Biochemist: What surface does the binder cover on this bacterial L-rhamnose mutarotase?

The target is: MQKFGQVIRLKPEHYDEYVKAHAEVWPEVLAQIKASHIQNYSIFHHDGLLFAYFEYVGHDFEGDMAAMAADPITQKWWAWMKPMQQPLPEAGEAWWQNMEQVFELN

The starting minibinder is: SEEEEEEMLKAFQNQIKILEEPDFLKDFSEEQLKTFVKAFIIIIKRLKKSKNAGSARAKYLIKEFPKIIKKMIKLIKKKKKKKKKKKQ

Backbone model:
């Protein structure tokens, strides 16, 4: 199992829209996340930042992420979400910035 | 498991149906279309390596996904051409 912590900026004018959209995430998007072996996925907001936590429990991370990116409904969802977000400078092409895990208790 | 792989193959088959709809891909940016192409290349490689590579569904997908990639590359070229023309 791999644990992921990620951060990205949320544009302040889009806060209400972003939160409302995530109260009713499209069922097909949720189904694809589960099919890509992602679990315990949470997004937190504080002071213009979005913090995501999720766990990956699959065997082929590249293949499972490719399956998610190949899903046409997921791509439509991302096309709606990405304009509301601002990647951090150090994220490069990754969009969300991966954070270092510094503690774990099982 | 064999059940998880069969459900994955069914999901990919449904994706082809959506991607073949007229105008579905028109609204995607050049960068999003590139993401699709990269993803499908990886999926084809995964399907060819799988235990079920010889199944009828896997063979169908391996045959059909390249056709979709071709369509996407054509759209990427159209968007590049329009962007270059507008910039000049």
């Amino acid at each position: 199992m791999q644990k992921f912590g990620q951060v990205i900026r949320l544009k302040p004018e889009h806060y209400d829209e972003y939160v409302k959209a995530h109260a009713e995430v499209w069922p097909e998007v949720l189904a694809q996340i589960k099919a890509s072996h992602i679990q315990n996925y949470s997004i937190f907001h504080h002071d213009g930042l979005l913090f995501a936590y999720f766990e990956y429990v699959g065997h082929d991370f590249e293949g499972d992420m490719a399956a998610m990116a190949a899903d046409p409904i997921t791509q439509k969802w991302w096309a709606w979400m990405k304009p509301m977000q601002q990647p951090l400078p150090e994220a490069g092409e990754a969009w969300w910035q991966n954070m270092e895990q510094v503690f774990e208790l099982n | 498991s064999e059940e998880e792989e069969e459900e994955m193959l069914k999901a990919f088959q449904n994706q082809i149906k959506i991607l073949e709809e007229p105008d579905f891909l028109k609204d995607f940016s050049e960068e999003q279309l590139k993401t699709f192409v990269k993803a499908f290349i990886i999926i084809i490689k995964r399907l060819k390596k799988s235990k079920n590579a010889g199944s009828a569904r896997a063979k169908y997908l391996i045959k059909e996904f390249p056709k979709i990639i071709k369509k996407m590359i054509k759209l990427i070229k159209k968007k590049k051409k329009k962007k270059k023309k507008k910039k000049q």

Structural biologist: A mostly helical patch, rich in alanine, with a proline and charged residues around it. All structures and binding effects here are computed, not measured. Each round mutates the best binder so far, the reference.

Biochemist: What about leucine 19 to alanine, phenylalanine 28 to threonine, phenylalanine 36 to leucine and alanine 39 to lysine?

Structural biologist: The originals cover the target's Ala66, Ala69, Ala70, Pro72, Gln75 and Lys76. The variant ranks far lower, with no reliable placement. Lost packing and a crowded lysine are plausible causes.

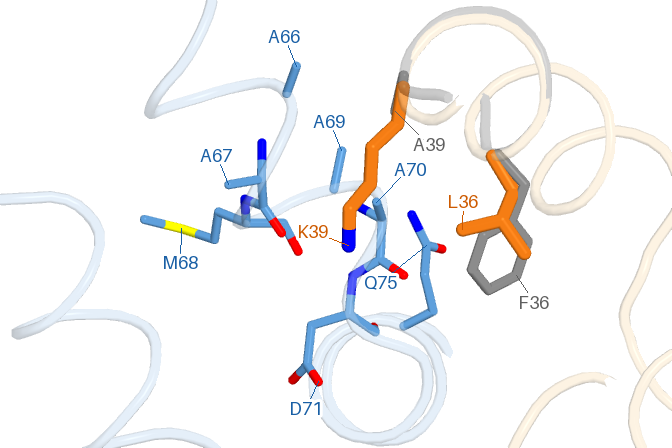
Alanine 39 to lysine and phenylalanine 36 to leucine, overlaid on the earlier pose near target Ala66, Ala70 and Gln75, with old side chains gray, new ones orange and target residues blue. Throughout, dashed lines are the polar contacts of just the one model drawn; some don't hold up in repeat predictions, and the text doesn't count them.

Biochemist: Glutamate 7 to lysine?

Structural biologist: Glu7 has no lasting target contact. The mutation is predicted to be neutral and is dropped. Lysine finds no partner either.

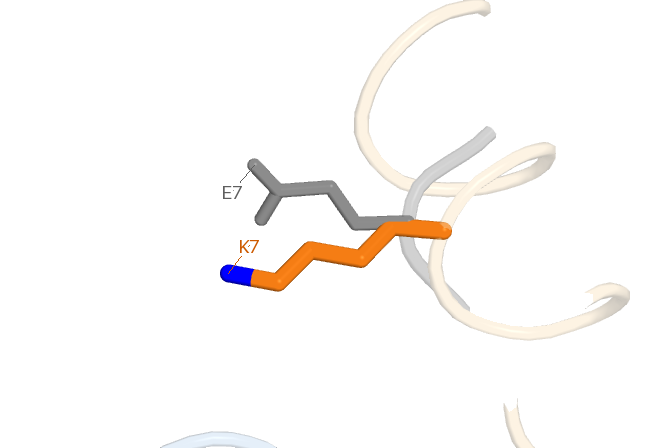
Glutamate 7 to lysine, with no target residue close enough to show.

Biochemist: Phenylalanine 36 to tyrosine, with isoleucine 43 to phenylalanine?

Structural biologist: Phe36 rests on the target's Ala70, Pro72 and Gln75, Ile43 on its Ala66. The modelled interface deteriorates sharply. No dependable pose emerges, perhaps because both replacements are larger.

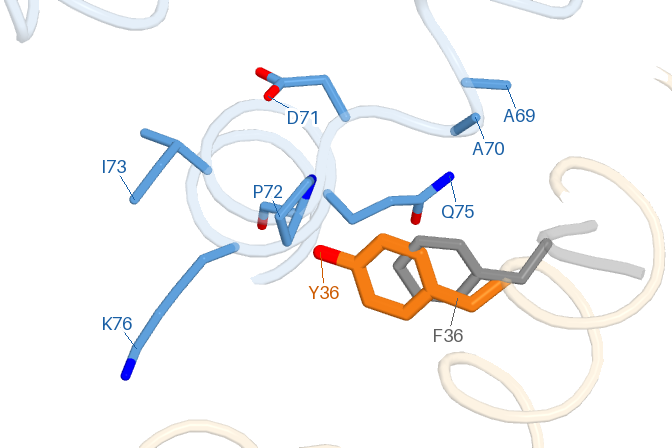
Phenylalanine 36 to tyrosine near target Ala70, Pro72 and Gln75.

Biochemist: Phenylalanine 36 to methionine?

Structural biologist: This replaces the same ring over target Ala70, Pro72 and Gln75. It ranks higher and becomes the reference. Methionine keeps Pro72 and Gln75, while the binder's Phe28 reaches Pro72. A flexible chain may let the neighbours settle better.

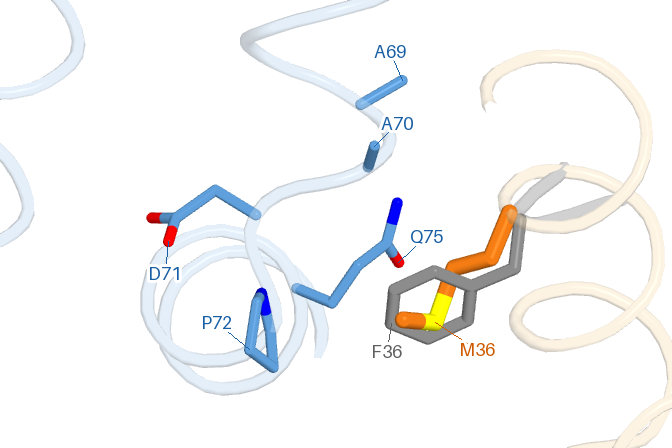
Phenylalanine 36 to methionine near target Pro72 and Gln75.

Biochemist: Phenylalanine 12 to glycine, phenylalanine 28 to methionine, phenylalanine 40 to threonine and arginine 46 to isoleucine?

Structural biologist: The rings cover target Ala67, Ala70, Pro72, Gln75 and Lys76; Arg46 pairs with target Asp60 and Glu62. The modelled interaction gets much weaker. Those salt bridges and most of that packing disappear, and either loss could matter.

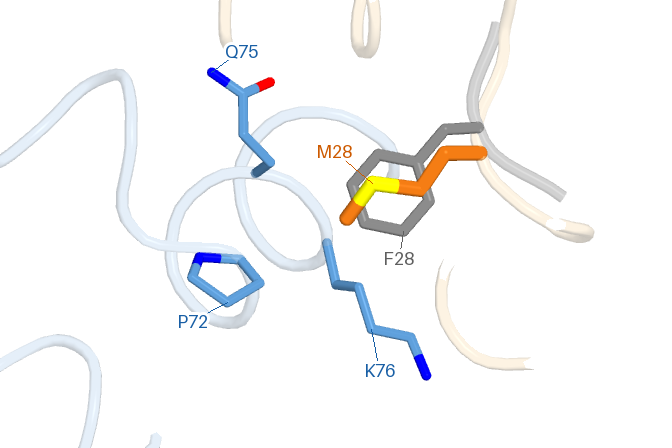
Phenylalanine 28 to methionine near target Pro72, Gln75 and Lys76.

Biochemist: Phenylalanine 28 to tryptophan?

Structural biologist: This loop residue lies against target Pro72, Gln75 and Lys76. The variant is inferior by the score. Tryptophan loses Lys76, suggesting that the larger ring fits less well.

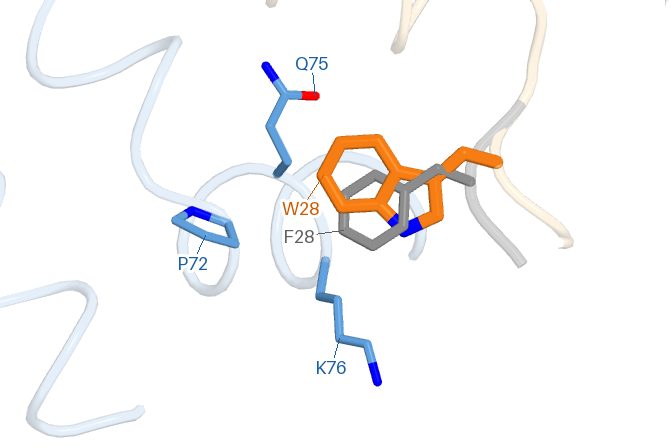
Phenylalanine 28 to tryptophan near target Pro72, Gln75 and Lys76.

Biochemist: Glutamine 15 to proline, alanine 39 to glycine, phenylalanine 40 to tyrosine and isoleucine 43 to valine?

Structural biologist: Gln15 touches target Pro72; the others cover its Ala66, Ala69 and Ala70. This ranks far lower. The binder shifts, position 15 loses contact, and Gly39 only grazes the surface. Proline and glycine may destabilize their helices.

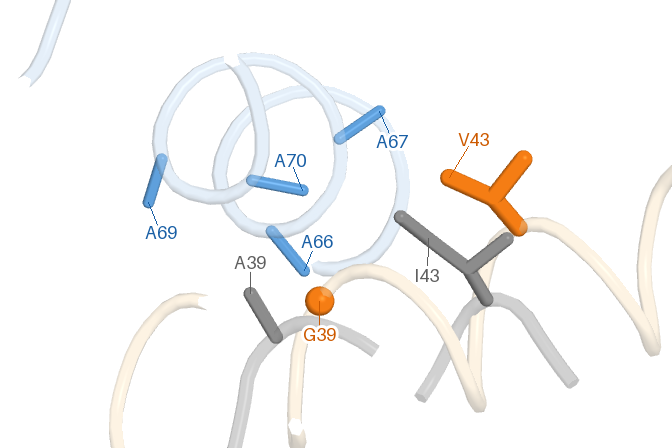
Alanine 39 to glycine and isoleucine 43 to valine near target Ala66, Ala67 and Ala70.

Biochemist: Isoleucine 43 to glutamine?

Structural biologist: Ile43 sits on target Ala66. The mutation is predicted to be deleterious, although glutamine keeps that contact and hydrogen-bonds to the target's Gly63 backbone. Burying an amide against alanines may cost more than the bond repays.

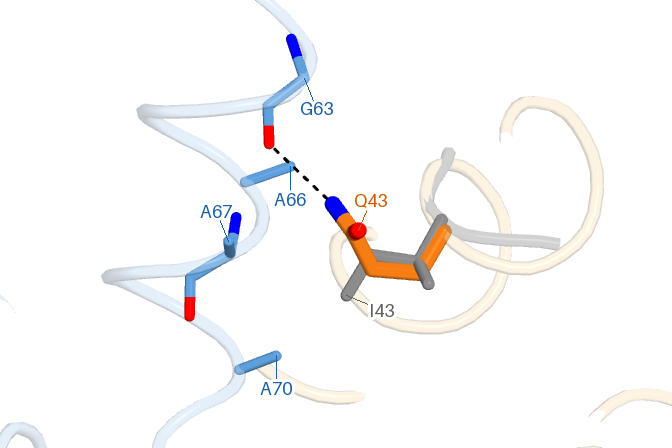
Isoleucine 43 to glutamine near target Gly63, Ala66 and Ala67.

Biochemist: Glutamine 15 to aspartate, with leucine 19 to phenylalanine?

Structural biologist: Both originals lean on target Pro72. The pair ranks lower. That packing survives, but Asp15 lies near the target's Asp71, so repulsion is a likely contributor.

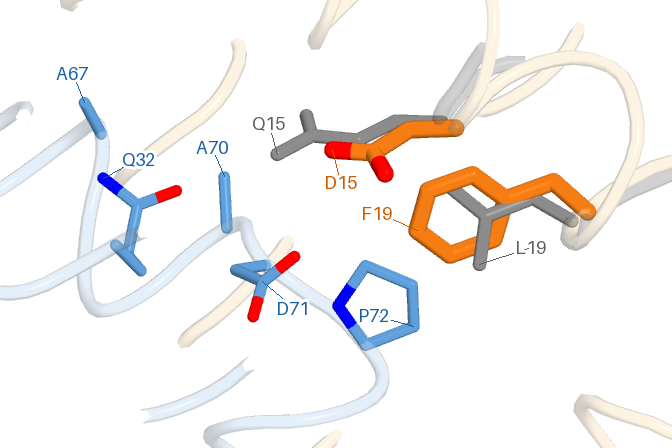
Glutamine 15 to aspartate and leucine 19 to phenylalanine near target Asp71 and Pro72.

Biochemist: Leucine 19 to tyrosine, with threonine 35 to glutamate?

Structural biologist: Leu19 contacts target Pro72, while Thr35 brushes its Ala69 and Gln75. The modelled interface improves, and both are kept. Tyr19 adds a hydrogen bond to the target's Ala70 backbone. Glu35 bonds to target Gln75, forms a salt bridge with Lys82 and lies against Trp78. Either mutation could be responsible.

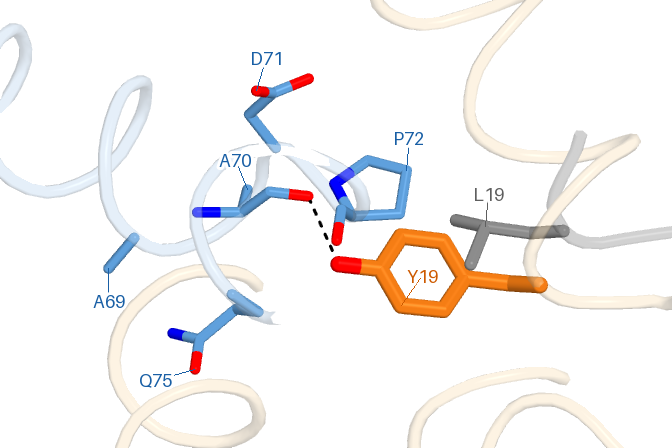
Leucine 19 to tyrosine near target Ala70 and Pro72.

Biochemist: Lysine 38 to leucine?

Structural biologist: Lys38 only skims target Glu93. The modelled interaction gets weaker. Leucine has no stable contact, and a favourable attraction between charges may be lost.

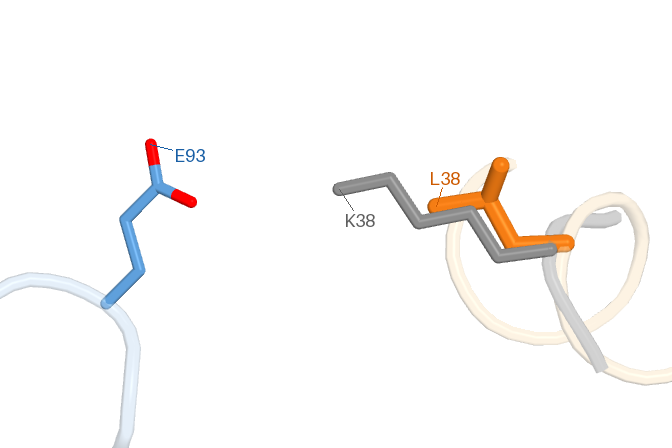
Lysine 38 to leucine near target Glu93.

Biochemist: Isoleucine 18 to glutamate, with phenylalanine 40 to leucine?

Structural biologist: They start on target Pro72 and Ala70, respectively. The result is far inferior by the score. Leucine still reaches Ala70, but glutamate hardly meets Pro72, whose nonpolar ring probably suits a carboxylate poorly.

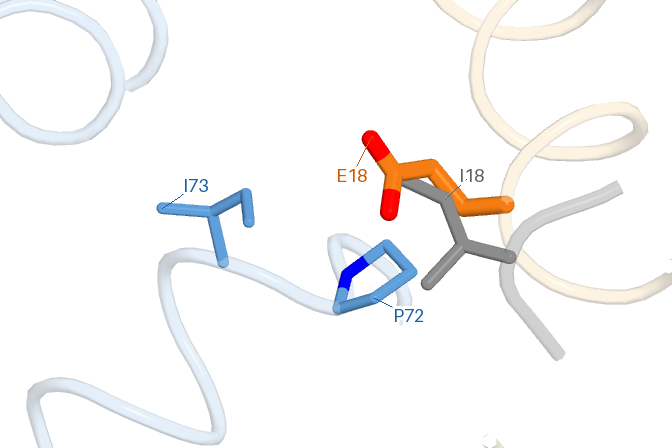
Isoleucine 18 to glutamate near target Pro72 and Ile73.

Biochemist: Isoleucine 18 to alanine, with phenylalanine 24 to isoleucine?

Structural biologist: Both contact target Pro72, and Phe24 also its Lys76. The modelled interface deteriorates. Ala18 scarcely reaches the proline and Ile24 loses the lysine, so the smaller side chains seem to cover too little.

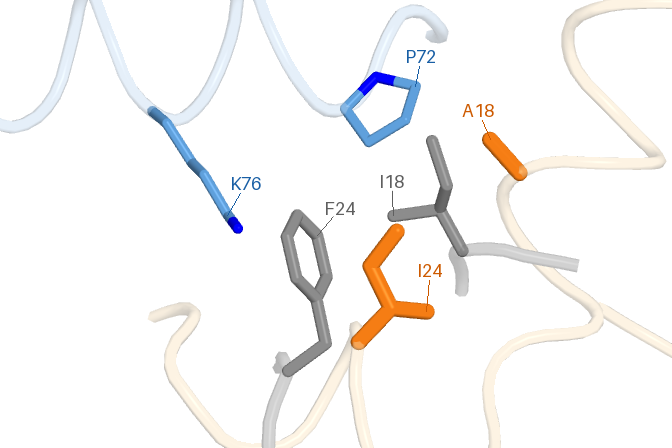
Phenylalanine 24 to isoleucine and isoleucine 18 to alanine near target Pro72 and Lys76.

Biochemist: Phenylalanine 40 to lysine?

Structural biologist: Phe40 covers target Ala70. The mutation is predicted to be strongly deleterious, leaving no trustworthy pose. Presumably a charge is poorly tolerated against this nonpolar spot.

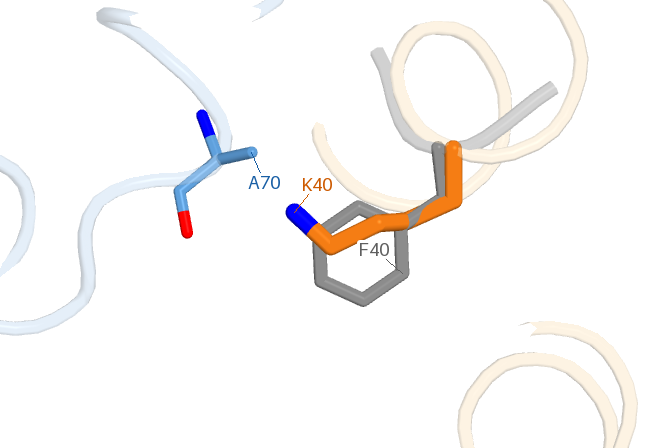
Phenylalanine 40 to lysine, overlaid on the earlier pose near target Ala70.

Biochemist: Glutamine 32 to serine?

Structural biologist: The binder's Gln32 hydrogen-bonds to target Gln75 and touches Ala79. The variant is superior by the score and becomes the reference. Serine makes only glancing contact with Gln75, so the contacts do not explain the gain.

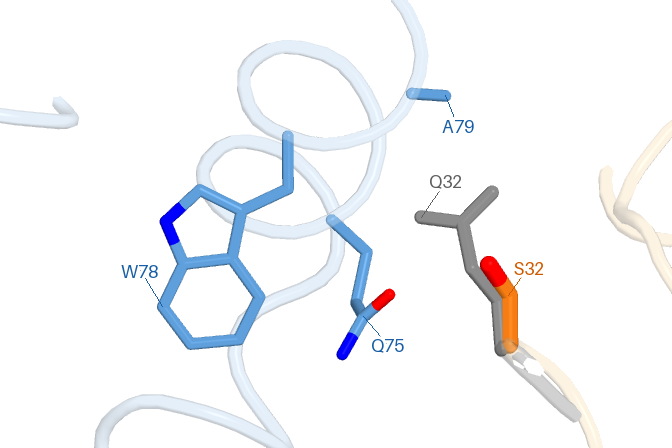
Glutamine 32 to serine near target Gln75, Trp78 and Ala79.

Biochemist: Isoleucine 18 to leucine, tyrosine 19 to leucine, phenylalanine 28 to asparagine and isoleucine 42 to glutamine?

Structural biologist: The first two surround target Pro72, with Tyr19 bonded to Ala70. Phe28 covers target Gln75, Lys76 and Ala79, and Ile42 its Glu62 and Ala66. The combination ranks far lower. Asn28 hydrogen-bonds to Lys76, but that apparently cannot replace the lost packing and tyrosine bond.

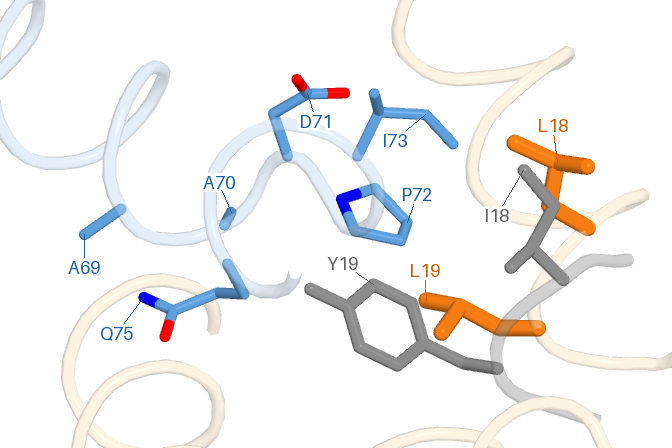
Tyrosine 19 to leucine and isoleucine 18 to leucine near target Ala70, Pro72 and Ile73.

Biochemist: Alanine 11 to lysine, glutamine 15 to asparagine, leucine 47 to isoleucine and lysine 78 to leucine?

Structural biologist: Only Gln15 has steady contacts, bonding to target Asp71 and touching Pro72. The modelled interaction gets stronger, giving a new reference. In a shifted pose, Lys11 hydrogen-bonds to the target's Gln32, Asn15 retains Asp71, Ile47 meets target Glu62, and Leu78 stays off the interface. The binder's Asp27 also pairs with target Lys76. The broader contact may help, but no single mutation can be credited.

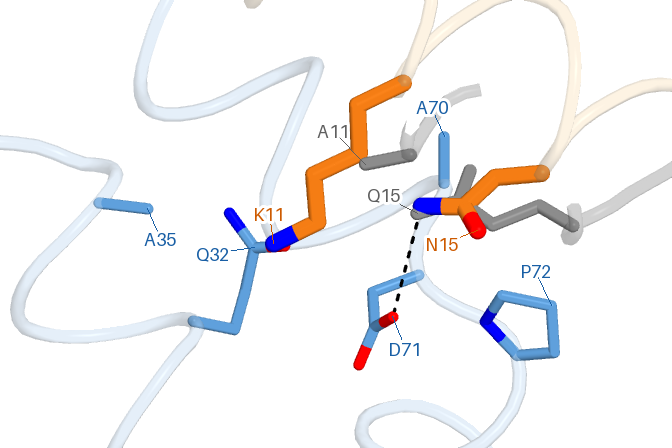
Glutamine 15 to asparagine and alanine 11 to lysine near target Gln32, Asp71 and Pro72.

Biochemist: Lysine 11 to serine, phenylalanine 28 to tyrosine, isoleucine 43 to leucine and arginine 57 to histidine?

Structural biologist: On the target, Lys11 bonds to Gln32, Phe28 covers Gln75, Lys76 and Ala79, Ile43 touches Ala66, and Arg57 pairs with Asp60 and Asp64. This ranks lower. The binder moves, Ser11 and His57 lose contact, Tyr28 keeps only Gln75, and Leu43 slides to Ala67. The missing salt bridges plausibly contribute.

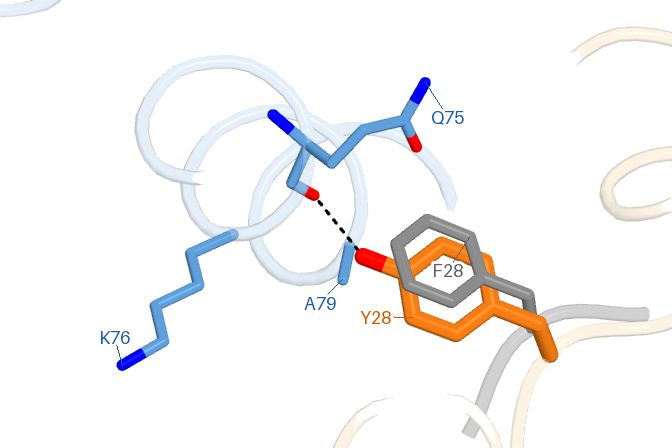
Phenylalanine 28 to tyrosine near target Gln75, Lys76 and Ala79, with the old binder overlaid on the new pose.

Biochemist: Which design comes out best?

Structural biologist: The reference from round 17, which ranks far higher than the start and has a confidently predicted interface. It carries Lys11, Asn15, Tyr19, Ser32, Glu35, Met36, Ile47 and Leu78.

Its sequence is: SEEEEEEMLKKFQNNIKIYEEPDFLKDFSEESLKEMVKAFIIIIKRIKKSKNAGSARAKYLIKEFPKIIKKMIKLIKLKKKKKKKKKQ

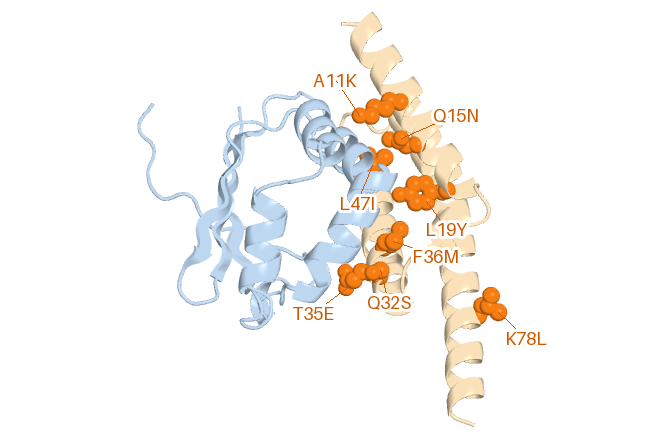
The final complex, with the target pale blue, the binder pale orange and side chains that differ from the start as orange spheres.

Biochemist: What does this target want from a binder?

Structural biologist: The predictions favor a nonpolar centre. The binder's Phe12, Phe40 and Ile43 cover the target's alanines, Ile18 and Phe24 cover its Pro72, and Phe28 and flexible Met36 lie against its Gln75. Around that, they favor matched polar groups: Tyr19 bonding to the target's backbone, a neutral amide at 15 facing target Asp71, Lys11 reaching target Gln32, Asp27 beside target Lys76, and Arg57 at target Asp60 and Asp64. Much of this rests on combined mutations.

Single mutations support serine at binder position 32 and keeping Lys38, and argue against lysine at 40, glutamine at 43 and tryptophan at 28. More tentatively, the predictions favor avoiding acids at 15 and 18, helix breakers, and smaller side chains around the target's proline.